Changing a helical minibinder against a Streptomyces DUF6406 protein

The target is a DUF6406 domain-containing protein from an unclassified Streptomyces, possibly one domain of it: MTSEVRMRTGVPAAFGDIDFILAHVQVREGHAPLASFTVVADEEQDYDLVPGDTFLVRGETWVFDRVQDVPDRGRYVVLKHVE

The starting binder has 89 residues: SALQEEIRRVKRAIRVYKRYLKQRKKEAKLILKMIKSKKLPKELKKELKKYVKDLKKDIKDLKKDLAALKALARALGEEVDDDEDEEDQ

This is the structural model for those sequences.
Amino acid sequence: MTSEVRMRTGVPAAFGDIDFILAHVQVREGHAPLASFTVVADEEQDYDLVPGDTFLVRGETWVFDRVQDVPDRGRYVVLKHVE
Amino acid sequence: SALQEEIRRVKRAIRVYKRYLKQRKKEAKLILKMIKSKKLPKELKKELKKYVKDLKKDIKDLKKDLAALKALARALGEEVDDDEDEEDQ
Repeated sequence: MTSEVRMRTGVPAAFGDIDFILAHVQVREGHAPLASFTVVADEEQDYDLVPGDTFLVRGETWVFDRVQDVPDRGRYVVLKHVE
Repeated sequence: SALQEEIRRVKRAIRVYKRYLKQRKKEAKLILKMIKSKKLPKELKKELKKYVKDLKKDIKDLKKDLAALKALARALGEEVDDDEDEEDQ
């Protein structure tokens, strides 16, 4: 079962009692976008990841899925809870 | 309540953004000091200057988002300290 969290800078996102805080997305031509974000669960953990990278939250696997540009809304980082 | 949860999230985000801002400012300051105080190969110095330029852009964006989060917190009836934004740049 897969759940999705979409976040943008300045707007905290939540999945249950887990908070996701996107600080920055670095976009350079010819390079994968680099997202800097913090996950607040039992503790705060900072990440600098590119699409395809995985990370653990409470022992469960999450993936940085993609950067999504939404017209008039802006740039979102999409994370997926794999388990 | 939903309002209390939103207030908590906004206050947490403010704290986290302040941490990122401090980290980026410290990194930029250290790299600029290194460029000025050392004889470095010209190409390395050029690369470090590009990196500092990216850090300064990140700092500007963080300040903008932090100001917006503080404005949201005030709209929710919370007291927020203003002076940290101006003194850091």

The site spans target strands bearing hydrophobic I21 and A23, polar H24 and T38, and acidic D19, E44 and D46, along with a loop from T9 to P12. The binder's first helix lies against the strands, while its second reaches H24 and the loop. All structures and binding effects here are computed from a model of the interface, not measured.

Each mutant is made from the running best, initially the starting binder, and its changes are kept only if it comes out ahead.

How does A13→V/R19→K alter the way the binder recognises the target? In the first helix, A13 grazes target P12 and I21, and R19 forms salt bridges with target E44 and D46. Predicted recognition worsens. V13 packs against P12 and I21, but K19 holds only D46. The lost bridge may matter, though either change could be responsible.

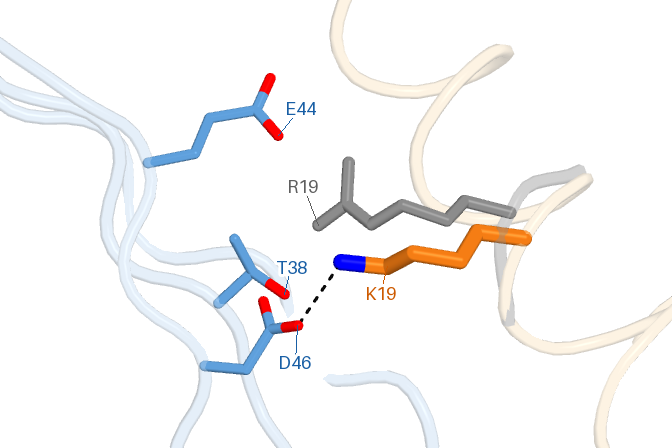
R19→K near target T38, E44 and D46, with the old side chain gray, the new one orange and target residues blue. Here and below, any dashes link polar atoms that lie close in one sampled model; the text counts only contacts that most of the models share.

Which binds more strongly, D58→G/L62→F or the running best? In the second helix, D58 hydrogen-bonds to target H24 and L62 brushes target A23. The running best is predicted to be stronger. F62 packs on both target residues, but G58 loses the hydrogen bond, and glycine may also loosen the helix.

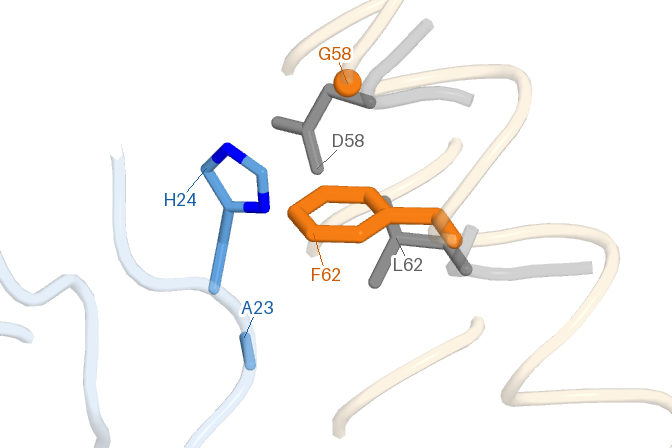
D58→G/L62→F beside target A23 and H24.

Following R9→K/Y17→W, how does the binder compare? R9 rests on target A14 and D19, while Y17 hydrogen-bonds to the backbone of target G10 and L22 and packs on I21, L22 and A23. Predicted binding is far worse, and the model cannot place the binder reliably. Tryptophan may be too bulky here, but there are no dependable contacts to check.

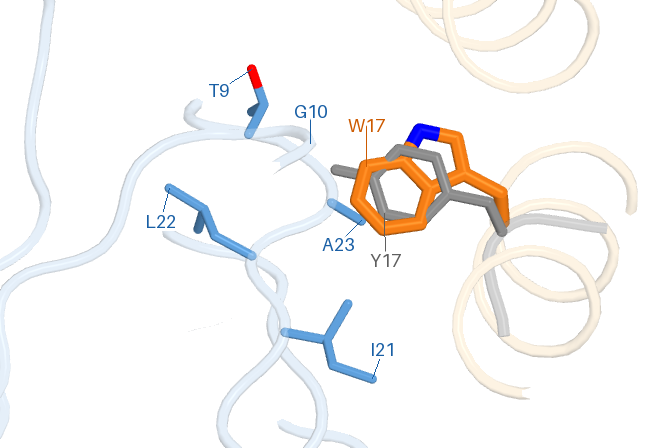
Y17→W with target T9, G10, I21, L22 and A23.

What's the likely effect of D61→P/L69→M? Both sit in the second helix, where D61 has no lasting target contact and L69 packs on target G10. Likely a loss in binding. M69 only skims G10, and P61, still without a partner, probably distorts the helix.

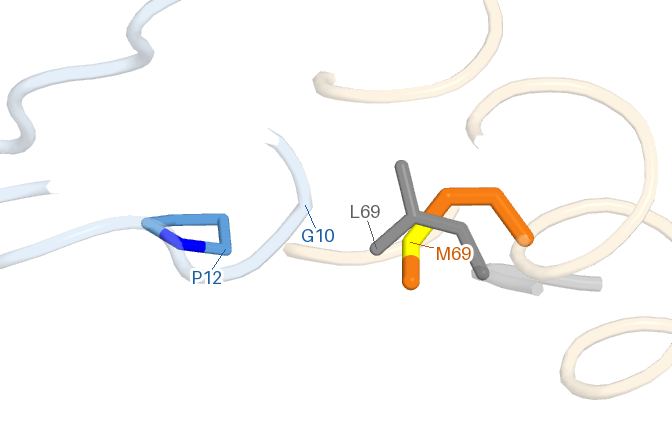
L69→M near target G10 and P12.

How does R12→N/Y17→F/D54→R/D65→L affect recognition? R12 pairs with target D19, Y17 bonds to the target backbone, D54 grazes target Q26, and D65 hydrogen-bonds to target T9. Predicted recognition is about the same. N12 hydrogen-bonds to D19, F17 keeps only its packing on target I21, and R54 and L65 contribute little contact. Binder R8 newly reaches target G16 and D17, perhaps offsetting the losses.

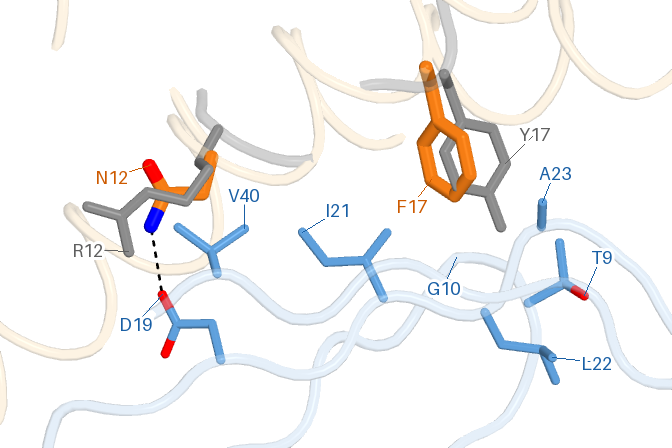
R12→N/Y17→F among target G10, D19, I21, L22 and V40.

Does E6→Y/D65→E or the running best bind more strongly? E6, early in the first helix, has no steady partner, while D65 bonds to target T9 and packs on T9 and G10. The mutant appears stronger in the model and becomes the running best. E65 keeps the hydrogen bond, and both Y6 and binder L69 now pack on target V11. Covering that hydrophobic loop residue is a plausible source of the gain.

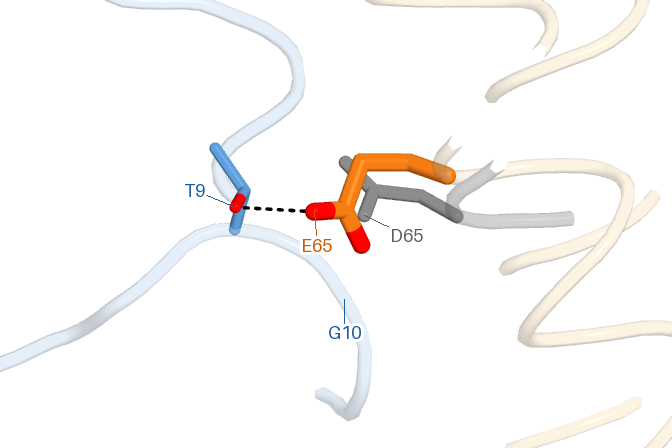
D65→E beside target T9 and G10.

How does the binder fare after Q23→H/E65→D? Q23, in the first helix, brushes target D46, and E65 bonds to and packs on target T9. It is predicted to bind worse. H23 has no steady partner and D65 keeps just the hydrogen bond. Binder Y6 and L69 both leave target V11, suggesting a weaker hold on the loop.

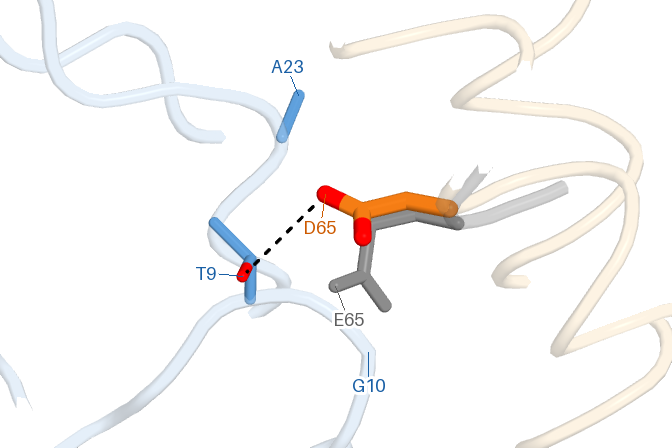
E65→D with target T9, G10 and A23.

What should we expect from R19→E/R24→N? R19 bridges to target E44 and D46, while R24, further along the first helix, bonds to target S36 and pairs with D48. Likely a large loss in binding. All those interactions vanish, and N24 merely grazes target H24. E19 puts a negative charge opposite an acidic patch, which probably repels it.

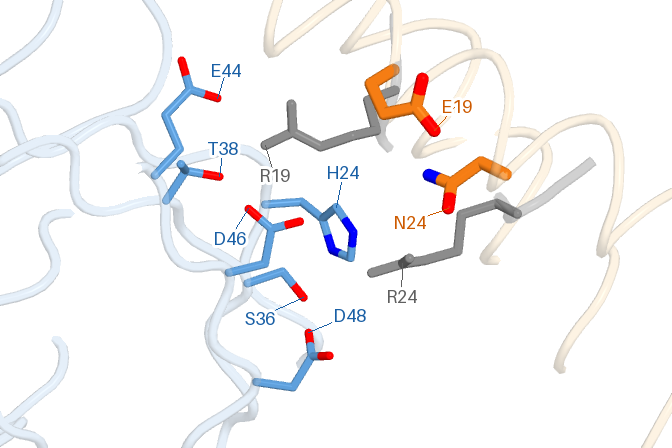
R19→E/R24→N with target H24, S36, E44, D46 and D48.

What does K26→E/D54→E/D61→Y/E65→S do to recognition? K26 has no steady partner, but in this model D54 pairs with target R28, D61 bonds to target H24 and E65 to target T9. Predicted recognition worsens sharply. Neither new glutamate engages the target, and Y61 and S65 only brush T9. Losing several polar links along the second helix at once may explain it.

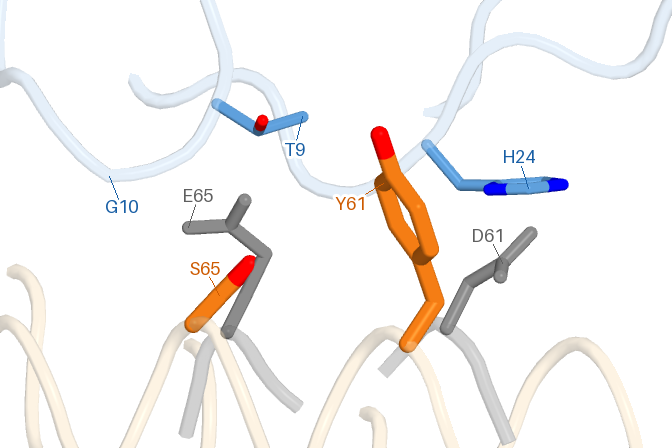
D61→Y/E65→S near target T9, G10 and H24.

Which is stronger, Y51→F/D58→N or the running best? Y51, in the second helix, makes no steady target contact, while D58 packs on target H24 and bonds to Q26. The mutant is predicted to be stronger, and both changes carry forward. F51 also lacks a partner, and N58 hydrogen-bonds to H24. A neutral amide may suit this spot, though aspartate can make that bond too.

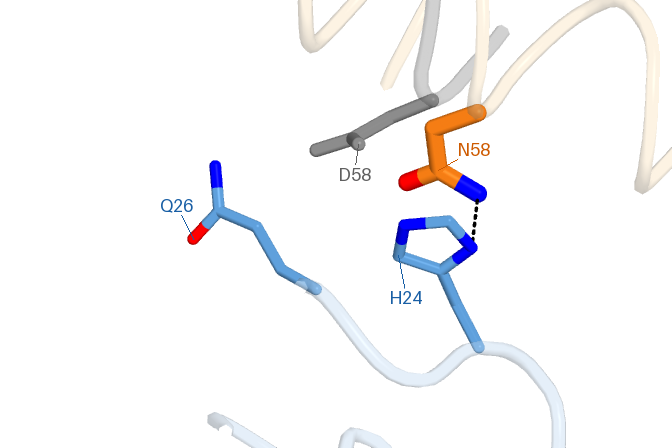
D58→N beside target H24 and Q26.

Following I31→V/K38→D/K50→Q/D61→G, how does binding compare? I31 in the first helix, K38 in a binder loop and K50 in the second helix have no lasting target contacts, and D61 now only grazes target H24. Predicted binding is better, making this the running best. Of the new residues, only Q50 comes near the target, brushing R28. Binder D54 gains packing on target Q26 and binder E65 on target G10, while N58 loses its hydrogen bond. These small shifts do not clearly explain the gain.

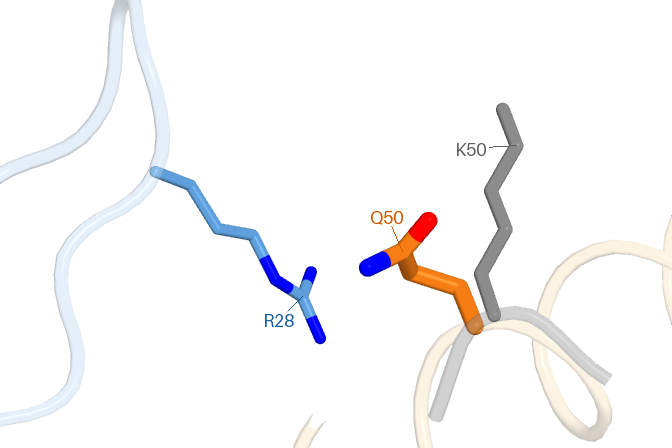
K50→Q near target R28.

What's the likely effect of Y6→E/N58→H? Y6 packs on target V11 and N58 on target H24. Likely a large loss in binding. H58 still meets H24, but E6 has no partner, and binder A13 and L69 also lose their packing on the target loop. Glutamate is probably a poor cover for valine, although its effect is not isolated.

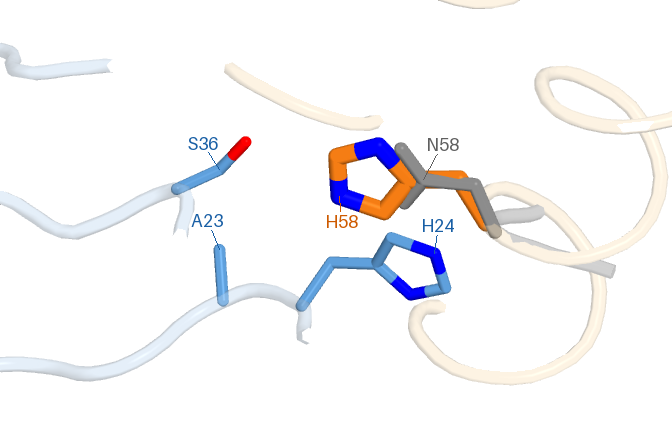
N58→H with target A23, H24 and S36.

How does A13→V/L62→S alter recognition? A13 packs on target P12 and L62 on target A23. Predicted recognition is far worse. V13 adds contact with target I21, but S62 only skims A23 and H24, and binder Y6 leaves target V11. Serine may be too small and polar to replace leucine, and branched valine could be shifting the first helix.

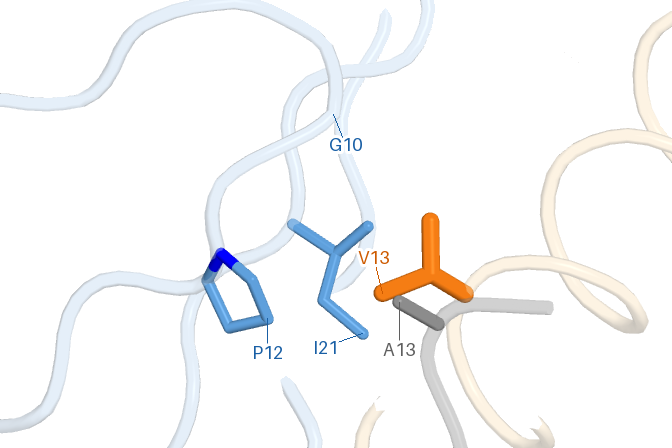
A13→V with target G10, P12 and I21.

How does A13→G/Q50→F/N58→I/L69→P rank against the running best? A13 and L69 pack on the target loop, Q50 brushes target R28, and N58 lies on target H24. The running best is predicted to be much stronger. Of the new residues, only I58 keeps its contact. Proline probably disrupts the second helix just where it meets the loop.

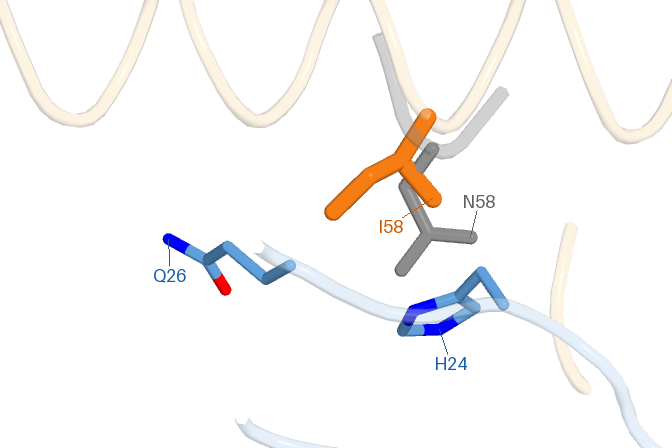
N58→I beside target H24 and Q26.

How does the binder compare after Y20→H/V31→A/N58→Q/E65→D? Y20 packs on target A23 and bonds to T38 and the F37 backbone. V31 has no partner, N58 meets target H24 and E65 bonds to target T9. It is expected to bind worse. Q58 and D65 preserve their contacts and A31 makes none, but H20 loses the backbone bond, perhaps because it is shorter. Binder Y6 and Y17 also lose packing.

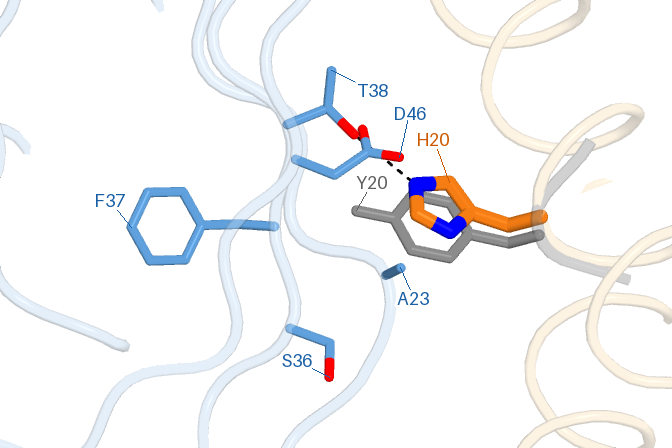
Y20→H with target A23, S36, F37, T38 and D46.

What is R12→N/Y17→Q likely to do? R12 pairs with target D19 and packs on V40, while Y17 bonds to the target backbone and packs on G10, I21 and A23. Likely a loss in binding. N12 retains a hydrogen bond to D19, but Q17 makes only glancing contacts. Since N12 was tolerated alongside F17, the missing aromatic ring is a reasonable suspect, though other positions differed too.

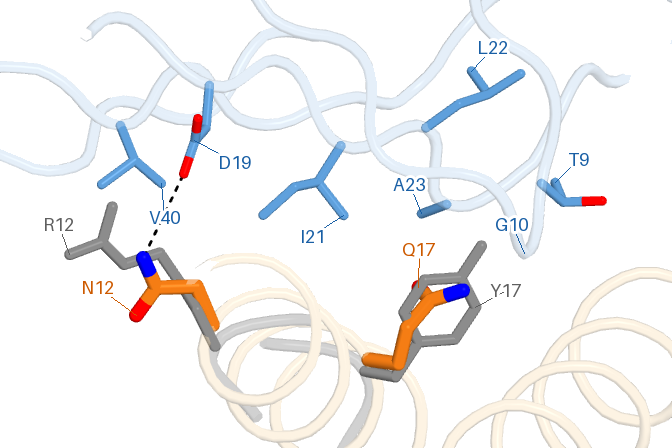
R12→N/Y17→Q among target G10, D19, I21, L22, A23 and V40.

How does recognition respond to R15→F/Q23→S/F51→V/L69→P? R15 forms a salt bridge with target E44, Q23 and F51 graze target D46 and R28 respectively, and L69 packs on target G10 and V11. Predicted recognition falls steeply. F15 only brushes E44 and the other new residues lose contact. The missing charge pair and the helix-breaking proline could both contribute.

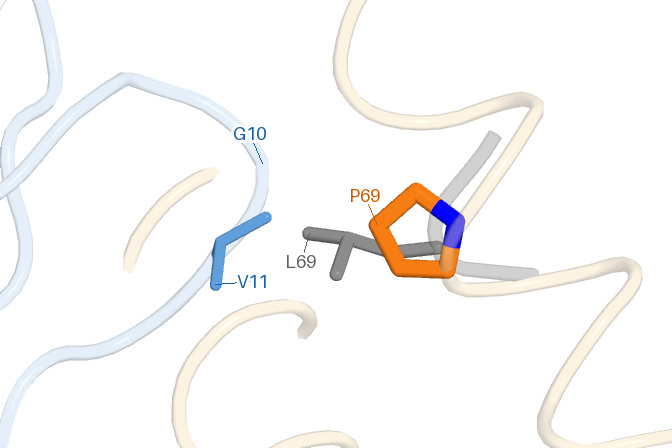
L69→P near target G10 and V11.

Which binds more strongly, A13→H/R19→K or the running best? A13 packs on target P12, and R19 bridges to target E44 and D46. Neither; their predicted binding looks equivalent, so the running best stays. K19 keeps both bridges this time, suggesting lysine can supply the charge. H13 spreads over target G10, V11, P12 and I21, but binder Y6 and L69 leave V11, which may cancel any benefit.

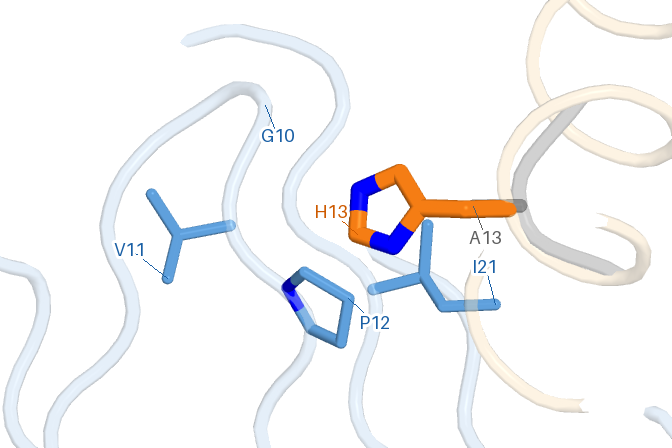
A13→H with target G10, V11, P12 and I21.

Following A13→G/Y20→W/K57→A/E65→D, how does the binder compare? A13 packs on target P12, Y20 bonds to target F37 and T38, K57 grazes target H24, and E65 bonds to target T9. Predicted binding is comparable, and the changes are not kept. G13 and A57 make only faint contact, and D65 keeps its hydrogen bond. W20 loses the backbone bond but holds T38 and packs across target A23, S36, F37, D46 and D48, possibly compensating.

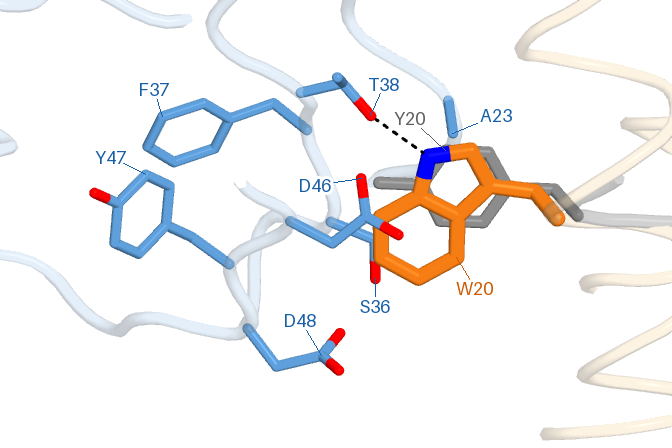
Y20→W with target A23, S36, F37, T38, D46 and D48.

The best design carries E6→Y/I31→V/K38→D/K50→Q/Y51→F/D58→N/D61→G/D65→E. Its interface is modelled confidently, and it is predicted to bind far better than the start: SALQEYIRRVKRAIRVYKRYLKQRKKEAKLVLKMIKSDKLPKELKKELKQFVKDLKKNIKGLKKELAALKALARALGEEVDDDEDEEDQ

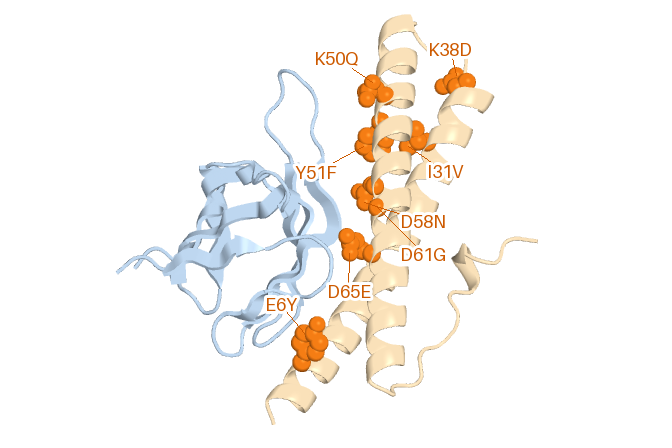
The final complex, with the target pale blue, the binder pale orange and side chains that differ from the start as orange spheres.

Every mutant combines changes, so lessons about single positions are inferences. The predictions favor a first helix that offers positive charge to the target's acids: binder R9 and R12 to D19, R15 to E44, and R19 to E44 and D46. Lysine at 19 and asparagine at 12 can be tolerated in some combinations. Over the strands, binder V16 packs on target I21 and T38, and aromatics at 17 and 20 are preferred. Tyrosine offers both packing and hydrogen bonds, though mutants with F17 or W20 hold level.

At the target loop, the predictions favor hydrophobic cover from binder Y6, A13 and L69, with E65 bonding to target T9. Along the rest of the second helix, they favor L62 on target A23, N58 against H24 and D54 paired with R28. They argue against an acid at binder 19 or a return to one at 6, proline in the second helix, tryptophan or glutamine at 17, valine at 13 and serine at 62.